The target is 4-hydroxy-4-methyl-2-oxoglutarate aldolase from a Porticoccaceae bacterium.

Target sequence: MRSTPDLCDDYTLDSRVLDSLFFNFGGFTSFSGQLVTVKCFEDNSKLKELVASSGDGRVIVVDGGASKRCAYLGGQIALEACRNGWQGFVVNGYVRDVDELSEINIGIKALGSYPKKTNRLGAGEANVLISFAGVSFQPGDHLYSDNNGIIVTSKYLI

Starting minibinder sequence: MTKEELSAEDDPEVLAHGAFMLSDRMSSEDRRRFADRLLEFGPPDGPNDARFSVIADLRRRAR

Backbone model:
Amino acid sequence: MRSTPDLCDDYTLDSRVLDSLFFNFGGFTSFSGQLVTVKCFEDNSKLKELVASSGDGRVIVVDGGASKRCAYLGGQIALEACRNGWQGFVVNGYVRDVDELSEINIGIKALGSYPKKTNRLGAGEANVLISFAGVSFQPGDHLYSDNNGIIVTSKYLI
Amino acid sequence: MTKEELSAEDDPEVLAHGAFMLSDRMSSEDRRRFADRLLEFGPPDGPNDARFSVIADLRRRAR
Repeated sequence: MRSTPDLCDDYTLDSRVLDSLFFNFGGFTSFSGQLVTVKCFEDNSKLKELVASSGDGRVIVVDGGASKRCAYLGGQIALEACRNGWQGFVVNGYVRDVDELSEINIGIKALGSYPKKTNRLGAGEANVLISFAGVSFQPGDHLYSDNNGIIVTSKYLI
Repeated sequence: MTKEELSAEDDPEVLAHGAFMLSDRMSSEDRRRFADRLLEFGPPDGPNDARFSVIADLRRRAR
């Protein structure tokens, strides 16, 4: 993956940059892929369902509403995602098991850590338009993340 | 849940969840209306109130 500054320099008008709100939690500090989306509030049922399917090198973008009352993923979900071929997560929300997450070969950007998990009551939506951090995410968009930031485009960038 | 069903909701927790889930499918005016409606139950008790992050999210999207 080329660096996000180099991509922005070459694709200035196509690169949509997320607000600088996210921290690295996974073993990869650089990751990219075609994105799929989840919209959910304090319920990770749809995220868990999606992670159980084949990732095919894709990234999951989770709009959890920045809820400060729960963690949307932890070590178990992250390990399953890694095993199923997902490249990473960008979470508008919090995560847990941060020591375990740092040892898993997957990218994780999130707002911070929180020790309590969500409920699992079957709520949420997958593969819908979501918006946060100043950016809209259409399923099938391309995401590039590194230590400089996170960008989204409608085009595959070389 | 439709916006009409949500507008009739009297439980502030259910209203907060529903408004967030519909937030990408409503107008900026509707986002403001639901944020104001959530505040009609009184100010949220801080970050531990489900309404706290939802009100902030709706207002951010309504700008």

All structures and outcomes here are computed, not measured, with each effect on binding assessed from the interface of a predicted complex.

## Variant 1: Glu13 and Arg25

The binder's glutamate 13 changes to leucine and its arginine 25 to histidine. Glu13, in helix 2, forms a salt bridge with target Arg69 but lies near the like charge of target Glu42. Arg25, in a loop, pairs with target Glu125.

The variant ranks level with the starting design, which is retained. Neither new residue keeps a steady contact, and binder Phe20 loses touch with target Cys40. The salt bridges may contribute little, or relief of the repulsion may offset their loss.

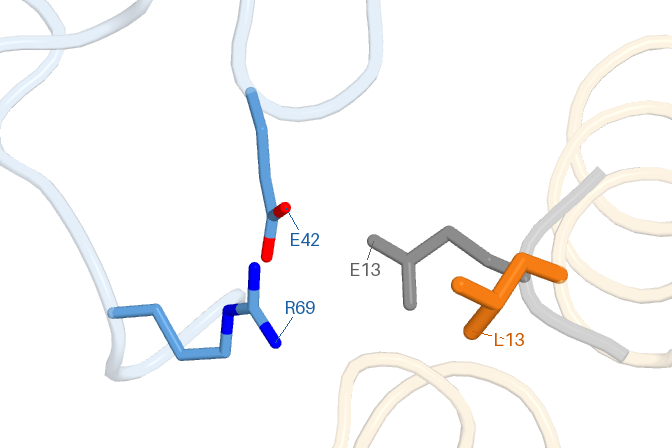
Glutamate 13 to leucine beside target Glu42 and Arg69, with the old side chain gray, the new one orange and target residues blue. Only one of the repeated predictions is pictured each time, with dashes for its possible hydrogen bonds; only those that persist from model to model count as bonds in the text.

## Variant 2: Asn48

The edit is asparagine 48 to glutamine, at a binder loop position whose backbone hydrogen-bonds to target Arg69.

This variant ranks higher and becomes the best design so far. Gln48 keeps the backbone bond and adds a hydrogen bond to target Tyr114. The extra methylene probably lets the amide reach a partner too distant for asparagine.

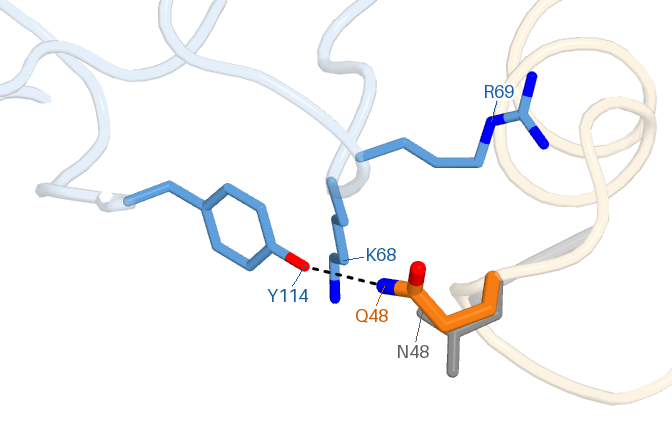
Asparagine 48 to glutamine, with target Lys68, Arg69 and Tyr114.

## Variant 3: Phe20 and Val54

Phenylalanine 20 changes to tryptophan and valine 54 to leucine. From helix 2, Phe20 nestles against target Lys39, Phe41, Asp63, Gly64 and Gly65, and its backbone hydrogen-bonds to Lys39. Val54 meets the same Phe41 from helix 4.

The pair ranks far lower and is dropped. The binder can no longer be placed reliably on the target. Both edits add bulk near Phe41, so crowding is plausible, though either could be responsible.

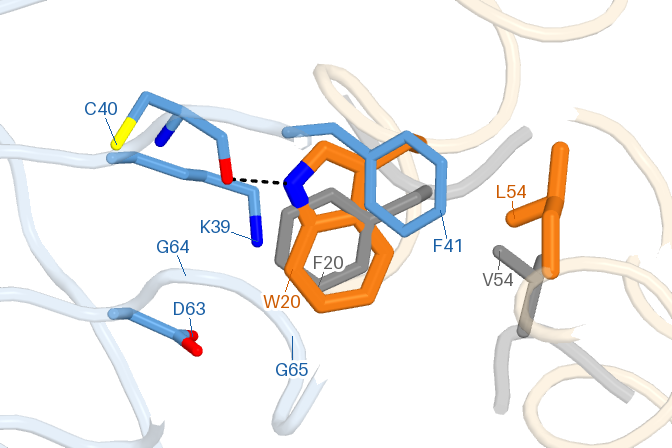
Phenylalanine 20 to tryptophan and valine 54 to leucine, among target Lys39, Phe41, Asp63 and their neighbors.

## Variant 4: Arg31 and Val54

The edits are arginine 31 to leucine and valine 54 to alanine. Arg31, in helix 3, has no lasting contact with the target, while Val54 rests against target Phe41.

Together they rank higher, and both are carried forward. Leu31 remains out of contact, and Ala54 only grazes Phe41. The contacts do not explain the gain, and neither edit can be credited alone.

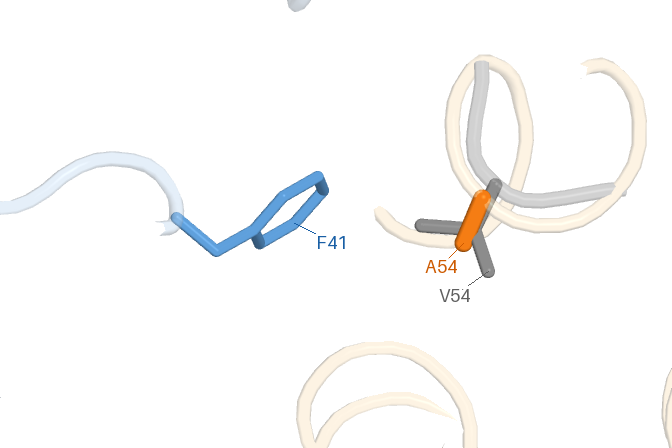
Valine 54 to alanine, beside target Phe41.

## Variant 5: Asp49

Aspartate 49, a binder loop residue in marginal contact with target Arg69, changes to serine.

The result ranks far lower, so aspartate stays. Ser49 still brushes Arg69, but contacts shift elsewhere. Binder Met21, Pro47 and Gln48 lose contacts with target Cys40, Lys68 and the Lys68 backbone, respectively. Binder Ser53 now meets target Phe41, while binder Asp57 and Arg60 reach target Gly65. Asp49 may therefore help set the loop's shape and the seating of the binder.

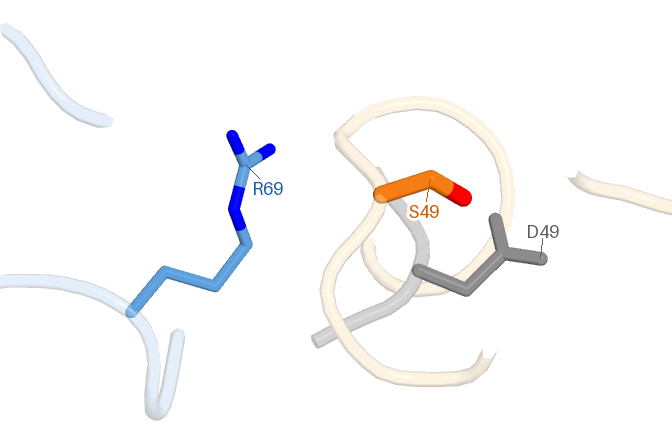
Aspartate 49 to serine, near target Arg69.

## Variant 6: Phe20

Phenylalanine 20 changes to tyrosine, adding a hydroxyl to the ring that lies against target Lys39, Phe41 and Asp63 through Gly65.

Tyrosine ranks far lower and is not kept. No dependable binding arrangement is predicted. A buried hydroxyl needs both room and a hydrogen-bond partner, and this site may not supply them.

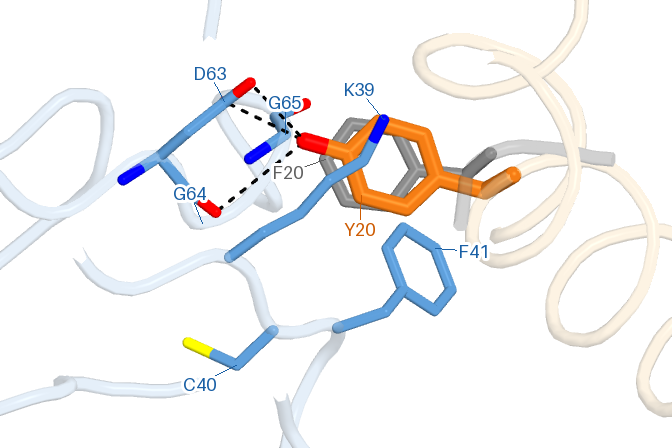
Phenylalanine 20 to tyrosine, with target Lys39 through Phe41 and Asp63 through Gly65.

## Variant 7: Met21 and Pro47

This variant combines methionine 21 to asparagine with proline 47 to methionine. Met21, in helix 2, lies across target Lys39, Cys40, Gly124 and Glu125. The loop residue Pro47 leans on target Lys68.

It ranks far lower and is set aside, with the binder's placement now uncertain. A short, polar asparagine may fail to cover methionine's patch, and removing proline may loosen the loop. The two effects cannot be separated.

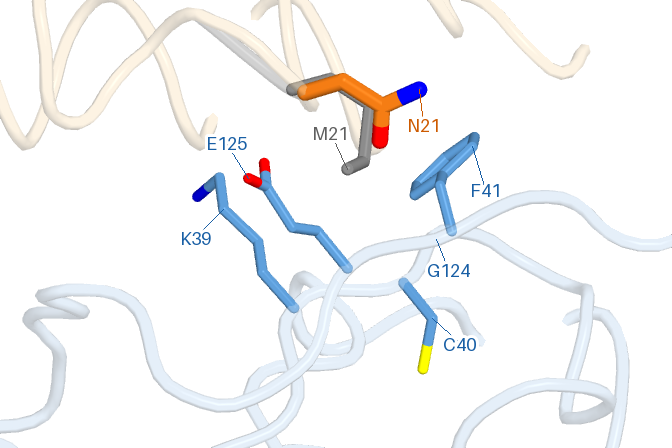
Methionine 21 to asparagine, with target Lys39, Cys40, Phe41, Gly124 and Glu125.

## Variant 8: Asp24

Aspartate 24 changes to threonine in the loop after helix 2. Asp24 forms a salt bridge with target Lys39, touches target Ile130 and hydrogen-bonds to both the side chain and backbone of target Ser131. It also sits near the like charge of target Asp63.

Ranking far lower, the edit is discarded. The prediction settles on no clear complex. Threonine is neutral and branched, so it probably cannot link Lys39 and Ser131 as a carboxylate does.

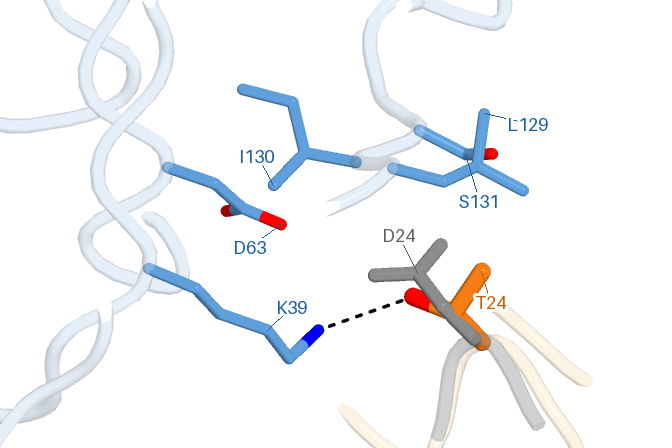
Aspartate 24 to threonine, with target Lys39, Asp63, Leu129, Ile130 and Ser131.

## Variant 9: Phe20

The edit phenylalanine 20 to glutamine puts a flexible amide in place of the ring beside target Phe41, Gly64 and Gly65.

The variant ranks far lower, and Phe20 is retained. No trustworthy placement emerges. Glutamine likely lacks the flat, nonpolar surface needed to lie against an aromatic neighbor and exposed glycine backbone.

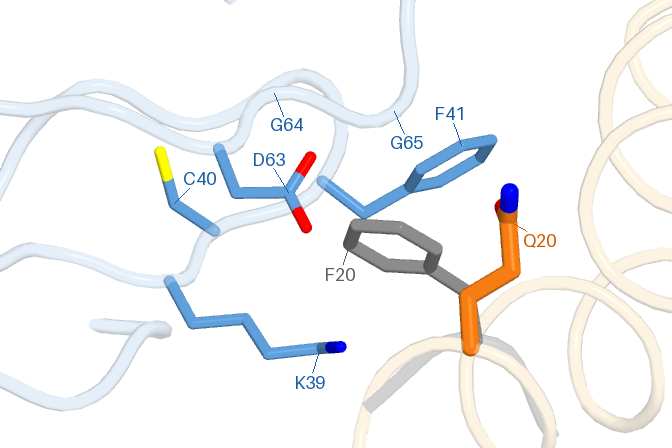
Phenylalanine 20 to glutamine, overlaid on the earlier design's pose near target Lys39, Phe41 and Asp63 through Gly65.

## Variant 10: Arg61

Arginine 61, in helix 4, changes to alanine. Arg61 forms a salt bridge with target Asp63, touches target Ser131 and hydrogen-bonds to its backbone, all close to the positive charge of target Lys39.

Alanine ranks far lower and is rejected. The binder has no well-defined position on the target, suggesting that arginine's polar contacts outweigh any repulsion from Lys39.

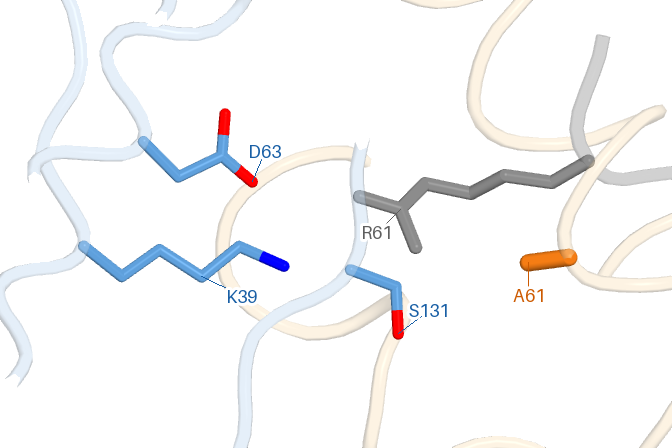
Arginine 61 to alanine, with target Lys39, Asp63 and Ser131.

## Variant 11: Ser23 and Gln48

Serine 23 changes to leucine and glutamine 48 to glutamate. Ser23, at the end of helix 2, hydrogen-bonds to target Lys39. Gln48 at this stage bonds to target Tyr114 and the backbone of target Lys68.

The combination ranks far lower, and neither edit is kept. The modelled complex is too uncertain to show contacts. Either loss of chemistry could matter: leucine has no hydroxyl for Lys39, and glutamate cannot donate a side-chain hydrogen bond as glutamine does.

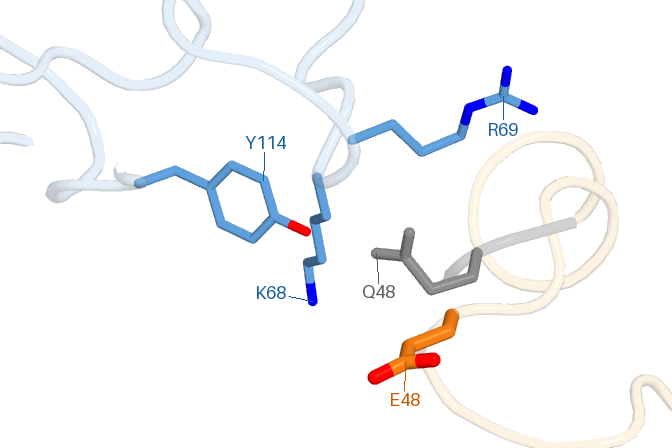
Glutamine 48 to glutamate, overlaid on the earlier design's pose with target Lys68, Arg69 and Tyr114.

## Variant 12: Ala54 and Ala56

Both edits fall in helix 4: alanine 54 to valine, restoring the starting residue, and alanine 56 to leucine. Ala54 only skims target Phe41, and Ala56 has no steady target partner.

The variant ranks higher and takes over as the best design so far. Val54 again sits against Phe41, while Leu56 stays off the target. Fuller nonpolar packing may help, but an indirect effect of Leu56 is also possible, especially since Ala54 was itself part of an earlier gain.

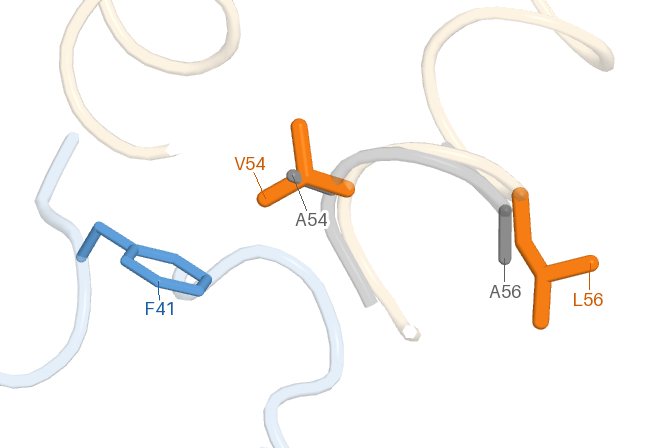
Alanine 54 to valine and alanine 56 to leucine, with target Phe41.

## Variant 13: Ala35

Alanine 35 changes to leucine in helix 3, where it makes no sustained contact with the target.

This edit ranks higher and is carried forward. Leu35 does not engage the target either, but binder Phe52 gains contact with target Lys68, and binder Phe20 loses contact with target Cys40. The larger side chain may adjust packing within the binder and so alter how its helices meet the target.

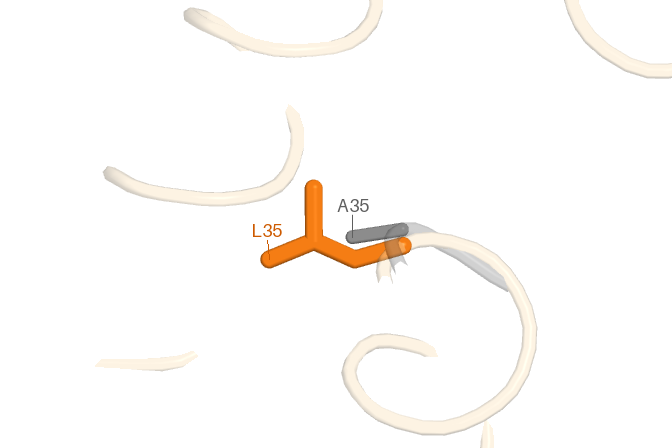
Alanine 35 to leucine, with no target residue near enough to be drawn.

## Variant 14: Asp24 and Ser53

The edits are aspartate 24 to glutamine and serine 53 to asparagine. Asp24 links target Lys39 and Ser131, while Ser53, in helix 4, now hydrogen-bonds to the backbone of target Gly65.

They rank far lower and are dropped. No convincing complex is predicted. Loss of the charge at position 24 would fit the threonine result, although Asn53 may contribute too.

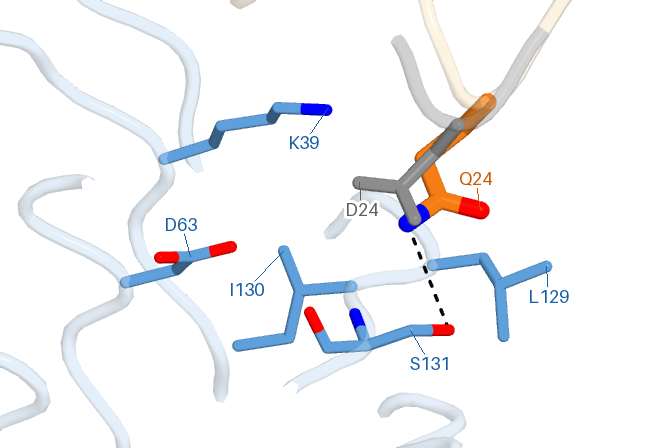
Aspartate 24 to glutamine, with target Lys39, Asp63 and Leu129 through Ser131.

## Variant 15: Ser23 and Val54

Serine 23 changes to aspartate and valine 54 to arginine. The serine hydrogen-bonds to target Lys39, and the valine lies against target Phe41.

The variant ranks far lower than the best design so far, which stands. Its binding geometry is unresolved. Although Asp23 could in principle pair with Lys39, it adds negative charge beside binder Asp24, already close to target Asp63. Arg54, long and charged, may also be a poor match for a compact nonpolar contact.

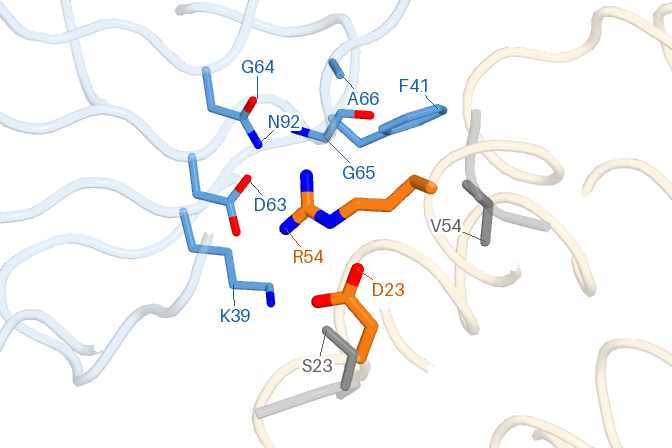
Valine 54 to arginine and serine 23 to aspartate, overlaid on the earlier design's pose near target Lys39, Phe41, Asp63 and Asn92.

## Variant 16: Arg61

Arginine 61 changes to glutamine, replacing the partner of target Asp63 and the Ser131 backbone with a shorter, neutral side chain.

Glutamine ranks far lower, so arginine remains. Gln61 holds no steady contact with the target. Taken with the alanine result, this suggests that the position needs reach and positive charge, and that polarity alone is insufficient.

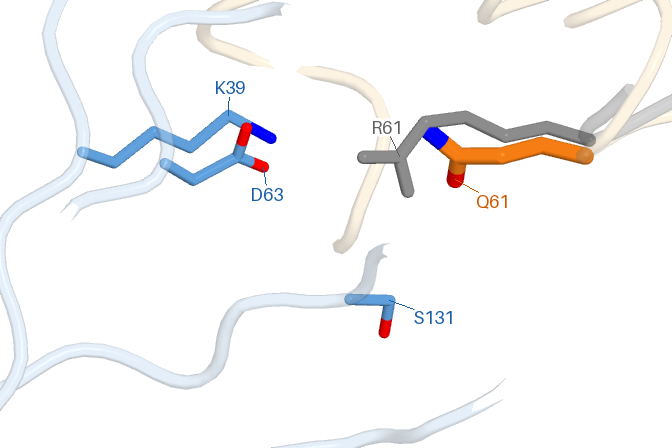
Arginine 61 to glutamine, with target Lys39, Asp63 and Ser131.

## Variant 17: Asp24 and Ser53

Aspartate 24 changes to asparagine and serine 53 to threonine. Asp24 contacts target Lys39, Ile130 and Ser131, and Ser53 bonds to the backbone of target Gly65.

The pair ranks lower and is not adopted. Asn24 trades the aspartate's contacts for a hydrogen bond to the backbone of target Leu129. Thr53 keeps the Gly65 bond and also touches target Ala66 and Ser67, while binder Glu13 regains its salt bridge with target Arg69. These additions apparently fail to make up for the carboxylate's network, though neither edit is tested alone.

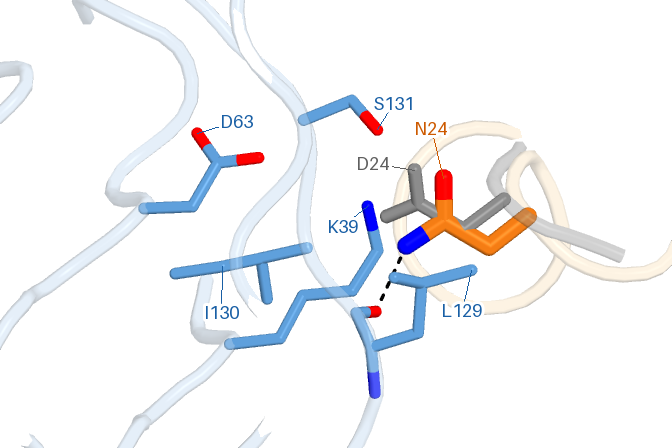
Aspartate 24 to asparagine, with target Lys39, Asp63 and Leu129 through Ser131.

## Variant 18: Arg25

The edit is arginine 25 to lysine, at the loop position paired with target Glu125.

The ranking is essentially unchanged, and Arg25 stays. Lys25 forms the same salt bridge, so either positive side chain appears to serve.

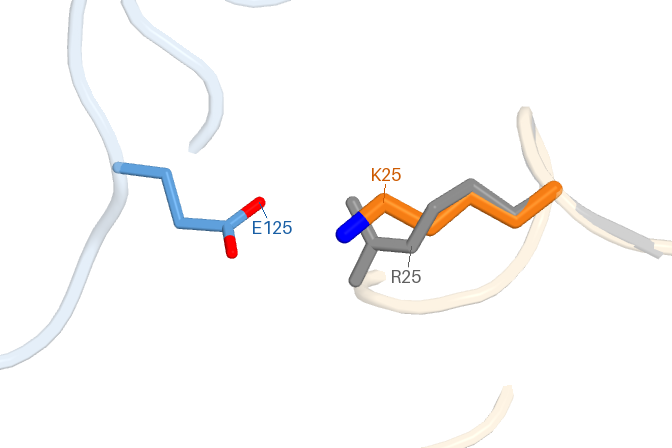
Arginine 25 to lysine, beside target Glu125.

## Variant 19: Ser23 and Arg25

Serine 23 changes to tryptophan and arginine 25 to asparagine. Their target partners are Lys39 and Glu125, respectively.

This variant ranks far lower and is discarded. The prediction cannot position the binder with confidence. Since variant 1 tolerates loss of the Glu125 salt bridge, the bulk of Trp23 is the likelier cause, though it is not isolated.

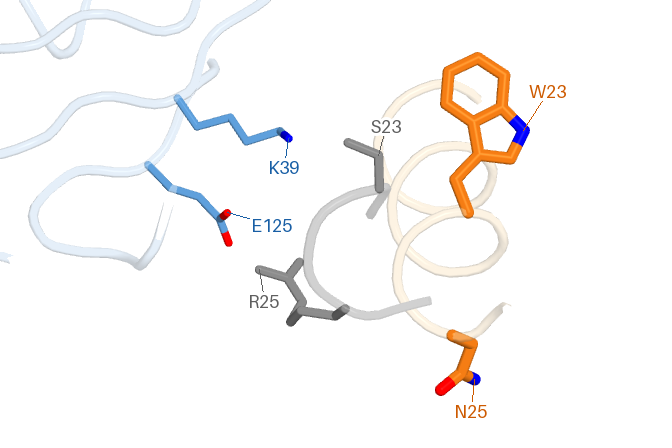
Arginine 25 to asparagine and serine 23 to tryptophan, overlaid on the earlier design's pose with target Lys39 and Glu125.

## What the predictions favor

The best design overall is variant 13, which ranks far higher than the start and has a confidently predicted interface. It carries arginine 31 to leucine, alanine 35 to leucine, asparagine 48 to glutamine and alanine 56 to leucine.

Final sequence: MTKEELSAEDDPEVLAHGAFMLSDRMSSEDLRRFLDRLLEFGPPDGPQDARFSVILDLRRRAR

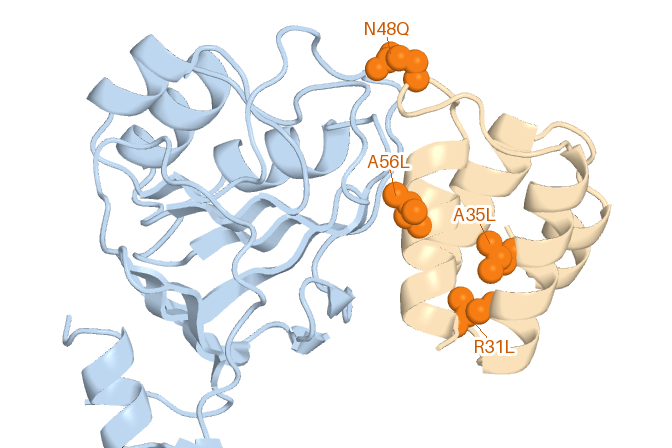
The final complex, with the target pale blue, the binder pale orange and side chains that differ from the start as orange spheres.

The predictions favor a nonpolar center with specific polar partners around it. Binder position 20 prefers phenylalanine against target Lys39, Phe41 and Asp63 through Gly65. Binder His17 and Val54 also meet Phe41, and Met21 covers the patch around target Cys40. Position 24 favors aspartate for target Lys39 and Ser131, and position 61 favors arginine for target Asp63 and the Ser131 backbone. Support for Met21, a small hydroxyl at 23 and a small nonpolar residue at 54 comes only from paired edits.

In the loop, glutamine at 48 reaches target Tyr114, and Asp49 is worth keeping despite its slight contact. Leucine at 35 helps from outside the interface, while the salt bridges from binder positions 13 and 25 appear optional. The predictions disfavor a larger or more polar residue at 20, neutral replacements at 24 or 61 and, less certainly, bulk or charge at 23 and 54.